Designing a minibinder for a Schaalia georgiae EIIA 1 protein

The surface covered by the binder runs from a short helical stretch across several loops to the neighboring strands of the target, the EIIA 1 protein of the phosphoenolpyruvate-dependent sugar phosphotransferase system of Schaalia georgiae. All structures and binding effects described here were computed from modelled interfaces, and none was measured.

Target sequence: MSPAVRSPLPGEAAALDSVDDPVFAGGVVGPGLALRPPTGRRLDVLAPVTGTIVKTTPHAFVVRADDGAAVLVHLGIDTVALRGQGFEAVARQGERVDAGQVVCRWDPSGALDSGLDVVSPVVVLEPVGAAIEPAIPVPSAVGAGDALFTII

Starting binder, 92 residues: MENIEKIIEKIEEFFEKQMKAFLKKIETPEEAEEAIKKLERIFFKVLLEFGFVFSDEEEFEEFIKEHPELKEKFMKEFKELIKEHLKKKKKQ

Modelled complex:
Amino acid sequence: MSPAVRSPLPGEAAALDSVDDPVFAGGVVGPGLALRPPTGRRLDVLAPVTGTIVKTTPHAFVVRADDGAAVLVHLGIDTVALRGQGFEAVARQGERVDAGQVVCRWDPSGALDSGLDVVSPVVVLEPVGAAIEPAIPVPSAVGAGDALFTII
Amino acid sequence: MENIEKIIEKIEEFFEKQMKAFLKKIETPEEAEEAIKKLERIFFKVLLEFGFVFSDEEEFEEFIKEHPELKEKFMKEFKELIKEHLKKKKKQ
Repeated sequence: MSPAVRSPLPGEAAALDSVDDPVFAGGVVGPGLALRPPTGRRLDVLAPVTGTIVKTTPHAFVVRADDGAAVLVHLGIDTVALRGQGFEAVARQGERVDAGQVVCRWDPSGALDSGLDVVSPVVVLEPVGAAIEPAIPVPSAVGAGDALFTII
Repeated sequence: MENIEKIIEKIEEFFEKQMKAFLKKIETPEEAEEAIKKLERIFFKVLLEFGFVFSDEEEFEEFIKEHPELKEKFMKEFKELIKEHLKKKKKQ
């Protein structure tokens, strides 16, 4: 049984095509879901799968599972413009992590103050052409670490 | 195992969808100018997010270096589509 991709954040899980950003909503990066986290406090951002962090920036990271699936967690939309403000790195590129392990911490208030959307895509980069099956109704509430979707 | 051809095909398909969507909304040359700016910004975003697809920075930089014309190809195509679109409206 393939393990589920776990929600890296608490909040509301929504369809990826509801994101007000055509790059993510259009599916060109990959299939997945989006999370709208609570605001007003710093959040622990969790690894969505057990694997190795193959790429990280202050606002985003990719974990590759042992079976080769690669999952991108992207915190907010256009948040690269914050140049790391509001983000605290915890795990490093190259580090092995377990699903649910804290990868970074994020205070979304800076993004909100800059007029940016805090909705956070969770998408499958590899394999290219993958599909996903939600593990929950969409939209619905999720806790950090809850099953979000499976890769099929 | 991904290859450059699959990545380019995904970008082309996505960009064609975006061009069609913008084209439907264009009634005036001013709207065309704004659509061109928006499409350029979307292309930049696609490149940023596809940087995560490449497993190392050298591979990504080589892709960008080998395809400098990709942006210009799509923007040239969009401008030609706009010209044809506005000609149709003028002849009606």

Each variant was made by mutating the best design so far and was then compared with it. The starting design could not be placed on the target with confidence.

1. Bearing the Ile11Met/Ile42Ser mutations, the binder was predicted to bind less strongly. The first put a flexible side chain in helix 1, and the second a small polar one in helix 2. Neither design had a reliable binding position, so contacts could not explain the loss.

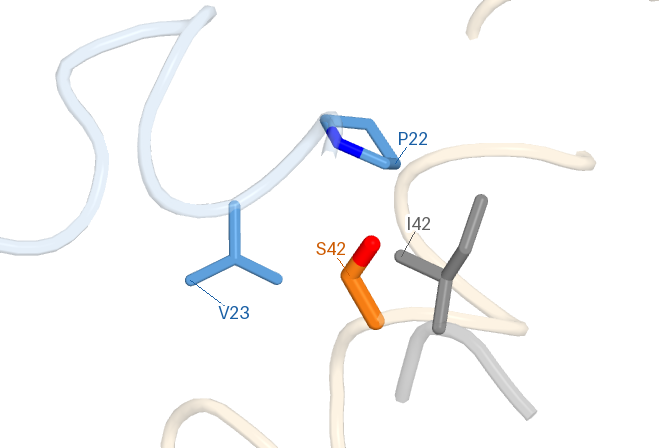
Ile42Ser beside target Pro22 and Val23, with the old side chain gray, the new one orange and the target's residues blue. In every panel, a dashed line is a polar contact in that particular model; the text counts only contacts that most of the models share.

2. Variant Lys45Tyr/Gly51Leu had lower predicted affinity than the starting design. It removed a positive charge from helix 2 and added nonpolar bulk there. Its placement remained uncertain, and the two effects could not be separated.

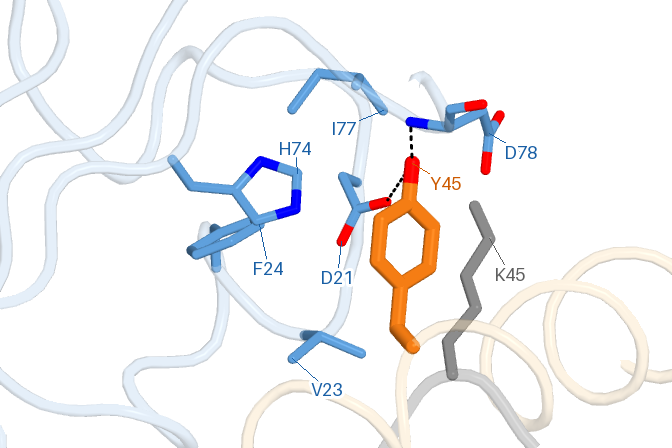
Lys45Tyr with target Asp21, Val23, Phe24 and Asp78.

3. For Phe14Ile/Glu49Leu, the prediction was worse binding. A branched side chain replaced an aromatic ring in helix 1, and a hydrophobic one replaced an acid in helix 2. Again, no dependable interface emerged to interpret.

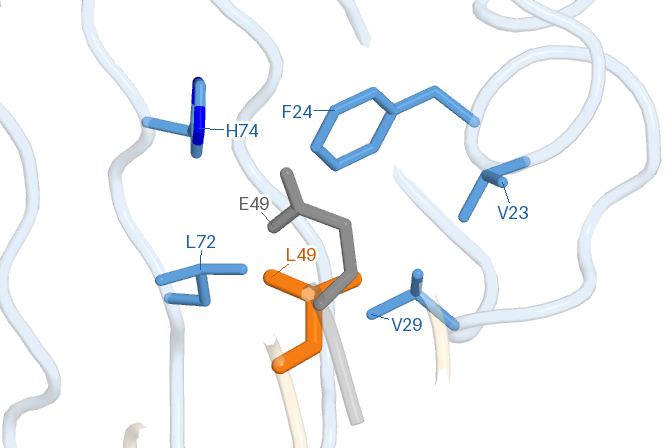
Glu49Leu with target Val23, Phe24, Val29, Leu72 and His74.

4. With Glu49Arg, the binder was expected to bind less strongly. Reversing this charge on helix 2 left the binder without a settled position, and the starting design was kept.

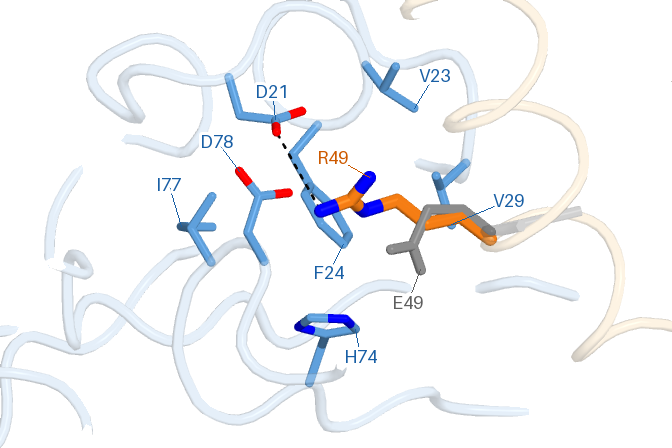
Glu49Arg with target Asp21, Val23, Phe24 and Asp78.

5. Variant Glu49Leu had higher predicted affinity and became the best design so far. The binder now took a defined position, with its Leu49 against target Val23, Phe24 and Val29. Such a nonpolar patch probably suited leucine better than glutamate or arginine, whose charges are costly to bury. Variant 3 had differed from this one only by Phe14Ile, which therefore accounted for its poorer result.

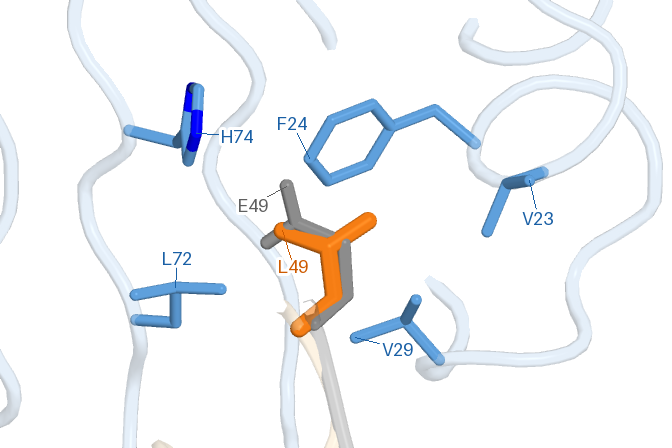
Glu49Leu among target Val23, Phe24, Val29, Leu72 and His74.

6. For Lys6Trp/Lys45Trp/Leu49Met/Phe54Asp, the forecast was much worse binding. Binder Lys45 had formed salt bridges with target Asp21 and Asp78 while lying against Val23, and tryptophan could not supply that charge. Binder Lys6 had rested on target Val128, Leu49 had covered the nonpolar patch, and the loop residue Phe54 had grazed target Lys55. The variant could no longer be placed reliably, and no single mutation could be blamed.

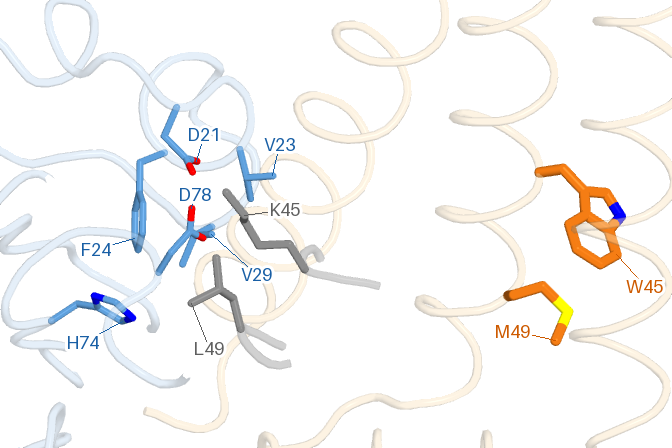
Lys45Trp and Leu49Met, laid onto the earlier design's pose, with target Asp21, Val23, Phe24, Val29 and Asp78.

7. Bearing Phe14Lys, the binder was predicted to bind far less strongly. Its Phe14, in helix 1, had lain across target Pro22, Val23 and Val28, whereas the lysine variant had no dependable position. A charged group was presumably a poor substitute for a ring on this hydrophobic surface.

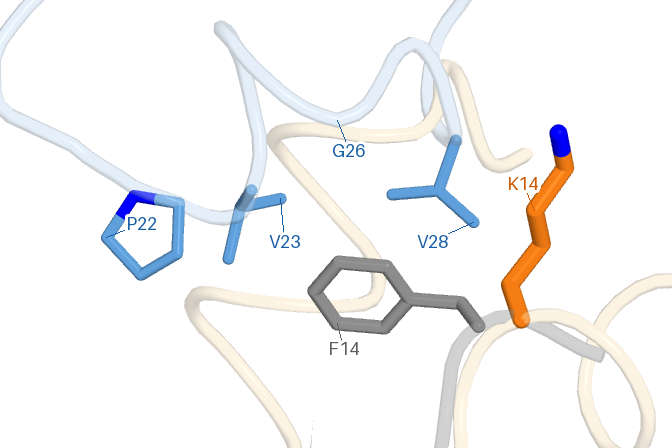
Phe14Lys, laid onto the earlier design's pose, with target Pro22, Val23, Gly26 and Val28.

8. Variant Ile7Ala/Gly51Phe had lower computed affinity than the best design so far, and its placement became uncertain. Binder Ile7 had only brushed target Val128, while the backbone of binder Gly51 had hydrogen-bonded to target Lys55. A large ring may have crowded that close approach, although trimming Ile7 could also have contributed.

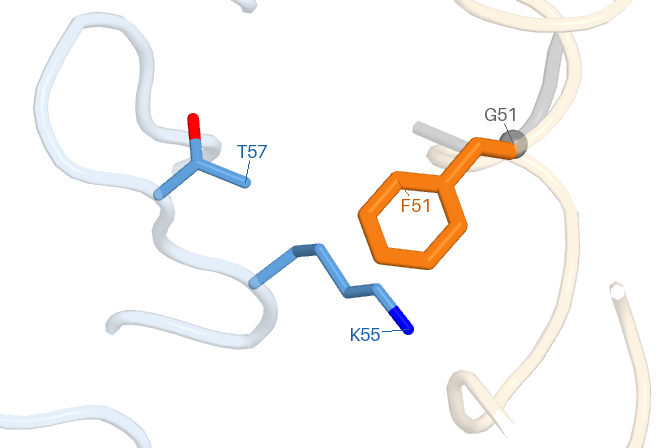
Gly51Phe with target Lys55 and Thr57.

9. For Phe52Tyr/Pro68Ala, the prediction was much better binding, and both mutations were carried forward. Binder Tyr52, in helix 2, kept the phenylalanine's packing against target Lys55, Thr57, Ala60, Val62 and Leu72 and added hydrogen bonds to Thr57 and His59. Binder Phe50 also gained contact with target Val29. Position 68, in helix 3, made no lasting contact before or after. The new hydroxyl was thus the likelier cause, although removing proline may have steadied the helix.

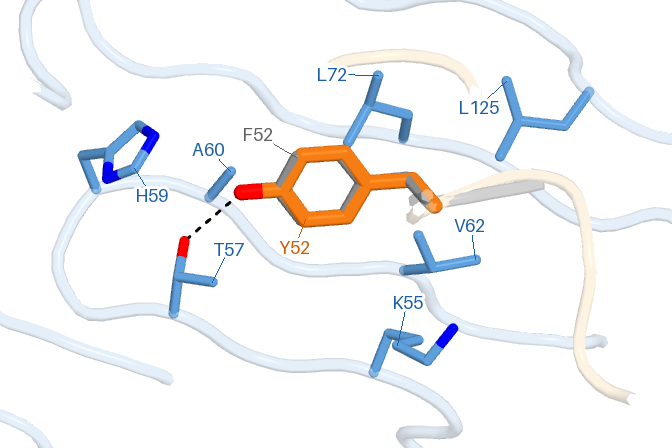
Phe52Tyr with target Lys55, Thr57, His59, Ala60, Val62 and Leu72.

10. With Lys6Arg, the binder was predicted to bind with about the same strength. Its Lys6, in helix 1, had no persistent contact in the best design so far, whereas arginine reached target Val128. This extra packing apparently counted for little, and the mutation was set aside.

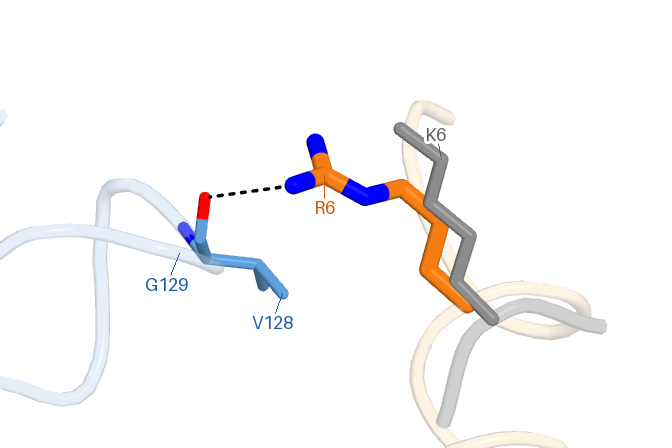
Lys6Arg with target Val128 and Gly129.

11. Variant Lys10Asn/Lys45Met/Leu49Ile/Val53Ala had far lower predicted affinity. Binder Met45 lacked the salt bridges to target Asp21 and Asp78, and Asn10 only skimmed target Val28, where lysine had packed. Target Val23 lost most or all of its contact with binder positions 14, 45 and 49, and binder Tyr52 lost its hydrogen bond to target Thr57. Binder Ala53 still met target Leu125 and gained a backbone hydrogen bond to Arg64, evidently too little to compensate.

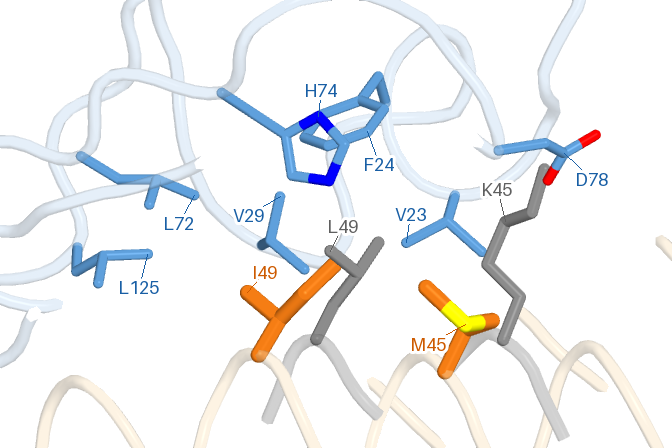
Leu49Ile and Lys45Met with target Val23, Phe24, Val29 and Asp78.

12. For Phe14Leu/Gly51Val, the forecast was little change in binding, and the pair was not kept. Binder Leu14 preserved contact with target Pro22, Val23 and Val28 but not Gly26, and binder Gln18 now reached Pro22. Binder Val51 merely grazed target Lys55, without glycine's hydrogen bond, and binder Val53 left target Leu125. Since leucine was tolerated at position 14 and isoleucine had not been, shape probably mattered as well as hydrophobicity.

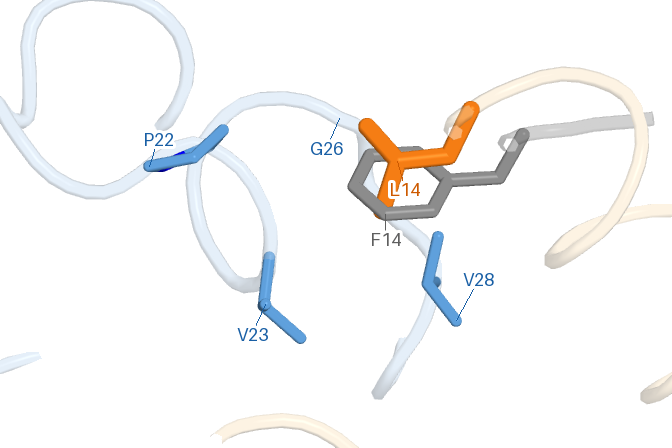
Phe14Leu with target Pro22, Val23, Gly26 and Val28.

13. Bearing Lys10Tyr/Tyr52Ile, the binder was expected to bind far less strongly. Its Tyr10 kept contact with target Val28, reached Pro127 and Val128, and hydrogen-bonded to the backbone of Gly27. Binder Ile52, however, only brushed the site that tyrosine had filled and formed neither of its hydrogen bonds. Binder Phe14 and Lys45 also came away from target Val23. Losing the ring and hydroxyl at position 52 probably outweighed the gains on helix 1.

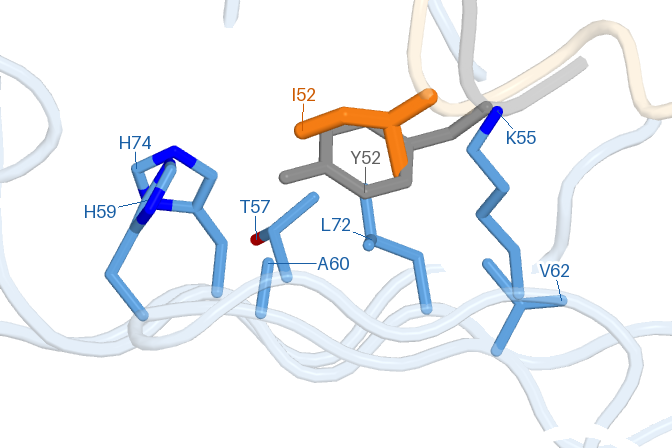
Tyr52Ile with target Lys55, Thr57, His59, Ala60, Val62 and Leu72.

14. Variant Lys10Ser/Val46Tyr/Leu48Met/Val53Leu had much lower computed affinity. The short binder Ser10 scarcely reached target Val28, while Tyr46 lay on Val28 rather than on Val23, as valine had. Binder position 48 still grazed target Val80, and position 53 still met Leu125. The unchanged binder Tyr52 lost its hydrogen bond to target His59, suggesting that the mutations together had shifted the fit.

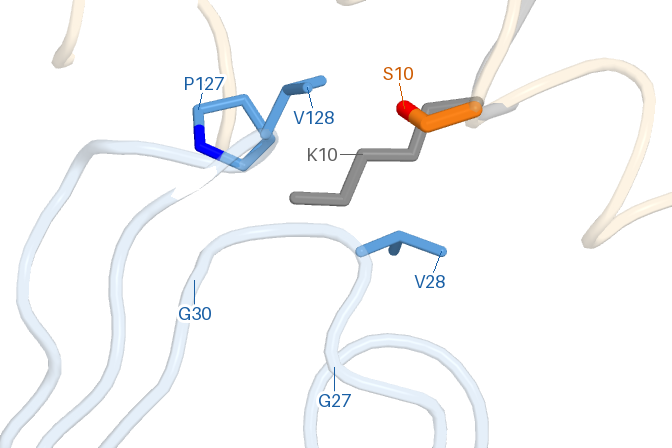
Lys10Ser with target Gly27, Val28, Pro127 and Val128.

15. For Lys45Met/Leu49Met, the prediction was much worse binding. Binder Met45 lost the salt bridges to target Asp21 and Asp78 and made only glancing contact with Val23. Binder Met49 kept target Phe24 and Val29 but exchanged Val23 for His74. Methionine resembles lysine in length but is uncharged, so the missing charge was a plausible cause, as was the poorer coverage of target Val23.

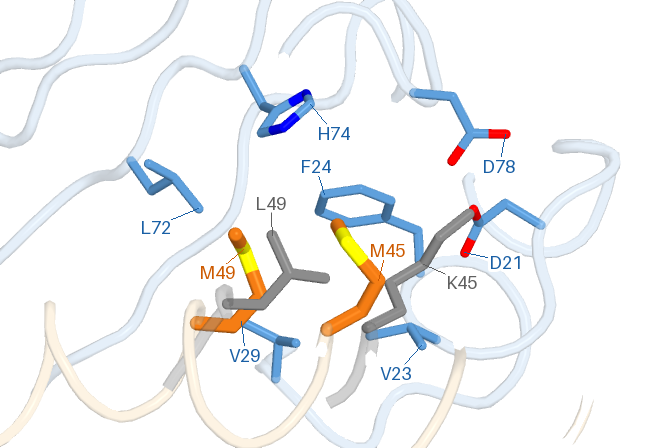
Leu49Met and Lys45Met with target Asp21, Val23, Phe24, Val29, His74 and Asp78.

16. With Phe14Gln/Gln18Ile/Lys45Trp/Leu49Ile, the binder was predicted to bind far less strongly and had no reliable position. Binder Gln18 had only skimmed target Pro22, but Phe14, Lys45 and Leu49 had all converged on target Val23. Replacing them together probably dismantled that cluster, and it also removed the charge facing the target's aspartates.

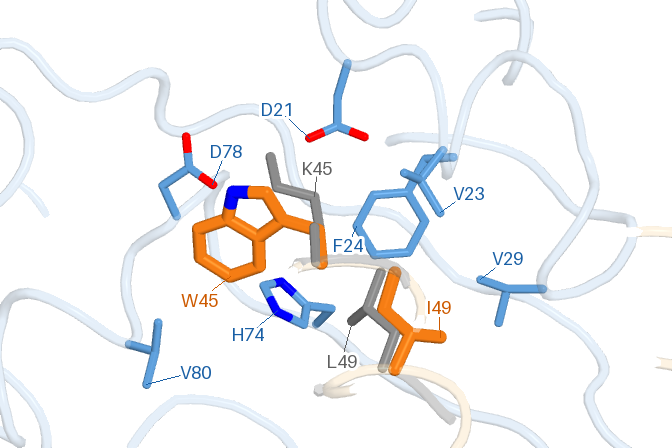
Lys45Trp and Leu49Ile, laid onto the earlier design's pose, with target Asp21, Val23, Phe24, Val29 and Asp78.

17. Variant Asn3Lys/Lys6Arg/Ile11Val/Ser55Glu had higher predicted affinity and was kept. Binder positions 3 and 55 had made no lasting contact before. Now Lys3, in helix 1, formed a salt bridge with target Glu126, while Glu55, in a loop, paired with target Arg64 and lay against Val54. Binder Arg6 met target Val128, and Val11 settled onto target Val28, which Ile11 had only grazed, while Lys10 gave up its packing there. Lys6Arg alone had changed little, so the new charge pairs were plausible contributors, though neither was tested separately.

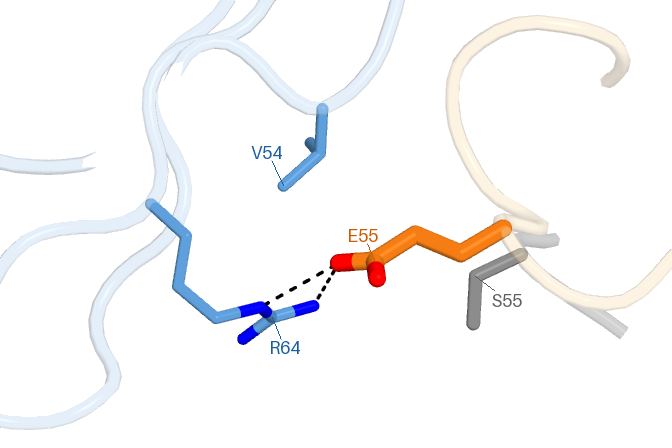
Ser55Glu with target Val54 and Arg64.

Variant 17 was the best design overall and was predicted to bind far better than the start, with a confidently modelled interface. It carried Asn3Lys/Lys6Arg/Ile11Val/Glu49Leu/Phe52Tyr/Ser55Glu/Pro68Ala.

Final binder: MEKIERIIEKVEEFFEKQMKAFLKKIETPEEAEEAIKKLERIFFKVLLLFGYVFEDEEEFEEFIKEHAELKEKFMKEFKELIKEHLKKKKKQ

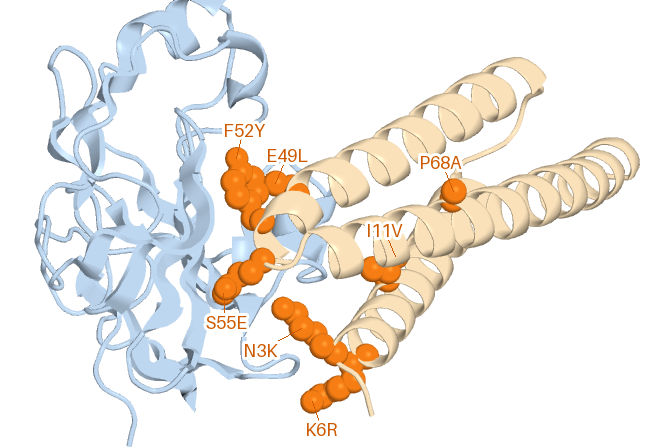
The final complex, with the target pale blue, the binder pale orange and the side chains that differ from the start shown as orange spheres.

The predictions favored a binder that covered the target's hydrophobic patch of Pro22, Val23, Phe24, Val28 and Val29. Binder Leu49 and Phe14 were central to this, with leucine apparently also acceptable at position 14, and Val11, Ile42, Val46 and Phe50 completed the cover. On the target's strands, the predictions favored tyrosine at binder position 52, its ring against target Ala60, Val62 and Leu72 and its hydroxyl available to Thr57 and His59.

Around these nonpolar contacts, the best model matched opposite charges: binder Lys45 with target Asp21 and Asp78, binder Lys3 with target Glu126, and binder Glu55 with target Arg64. Every variant lacking Lys45 fared worse, although each carried other mutations too.

The clearest things to avoid were a charge at binder position 49 and lysine or isoleucine at position 14. Evidence from combined mutations also argued against isoleucine at position 52, against short polar residues at position 10, whose lysine finally hydrogen-bonded to the backbone of target Val28, and against side chains larger than valine at position 51.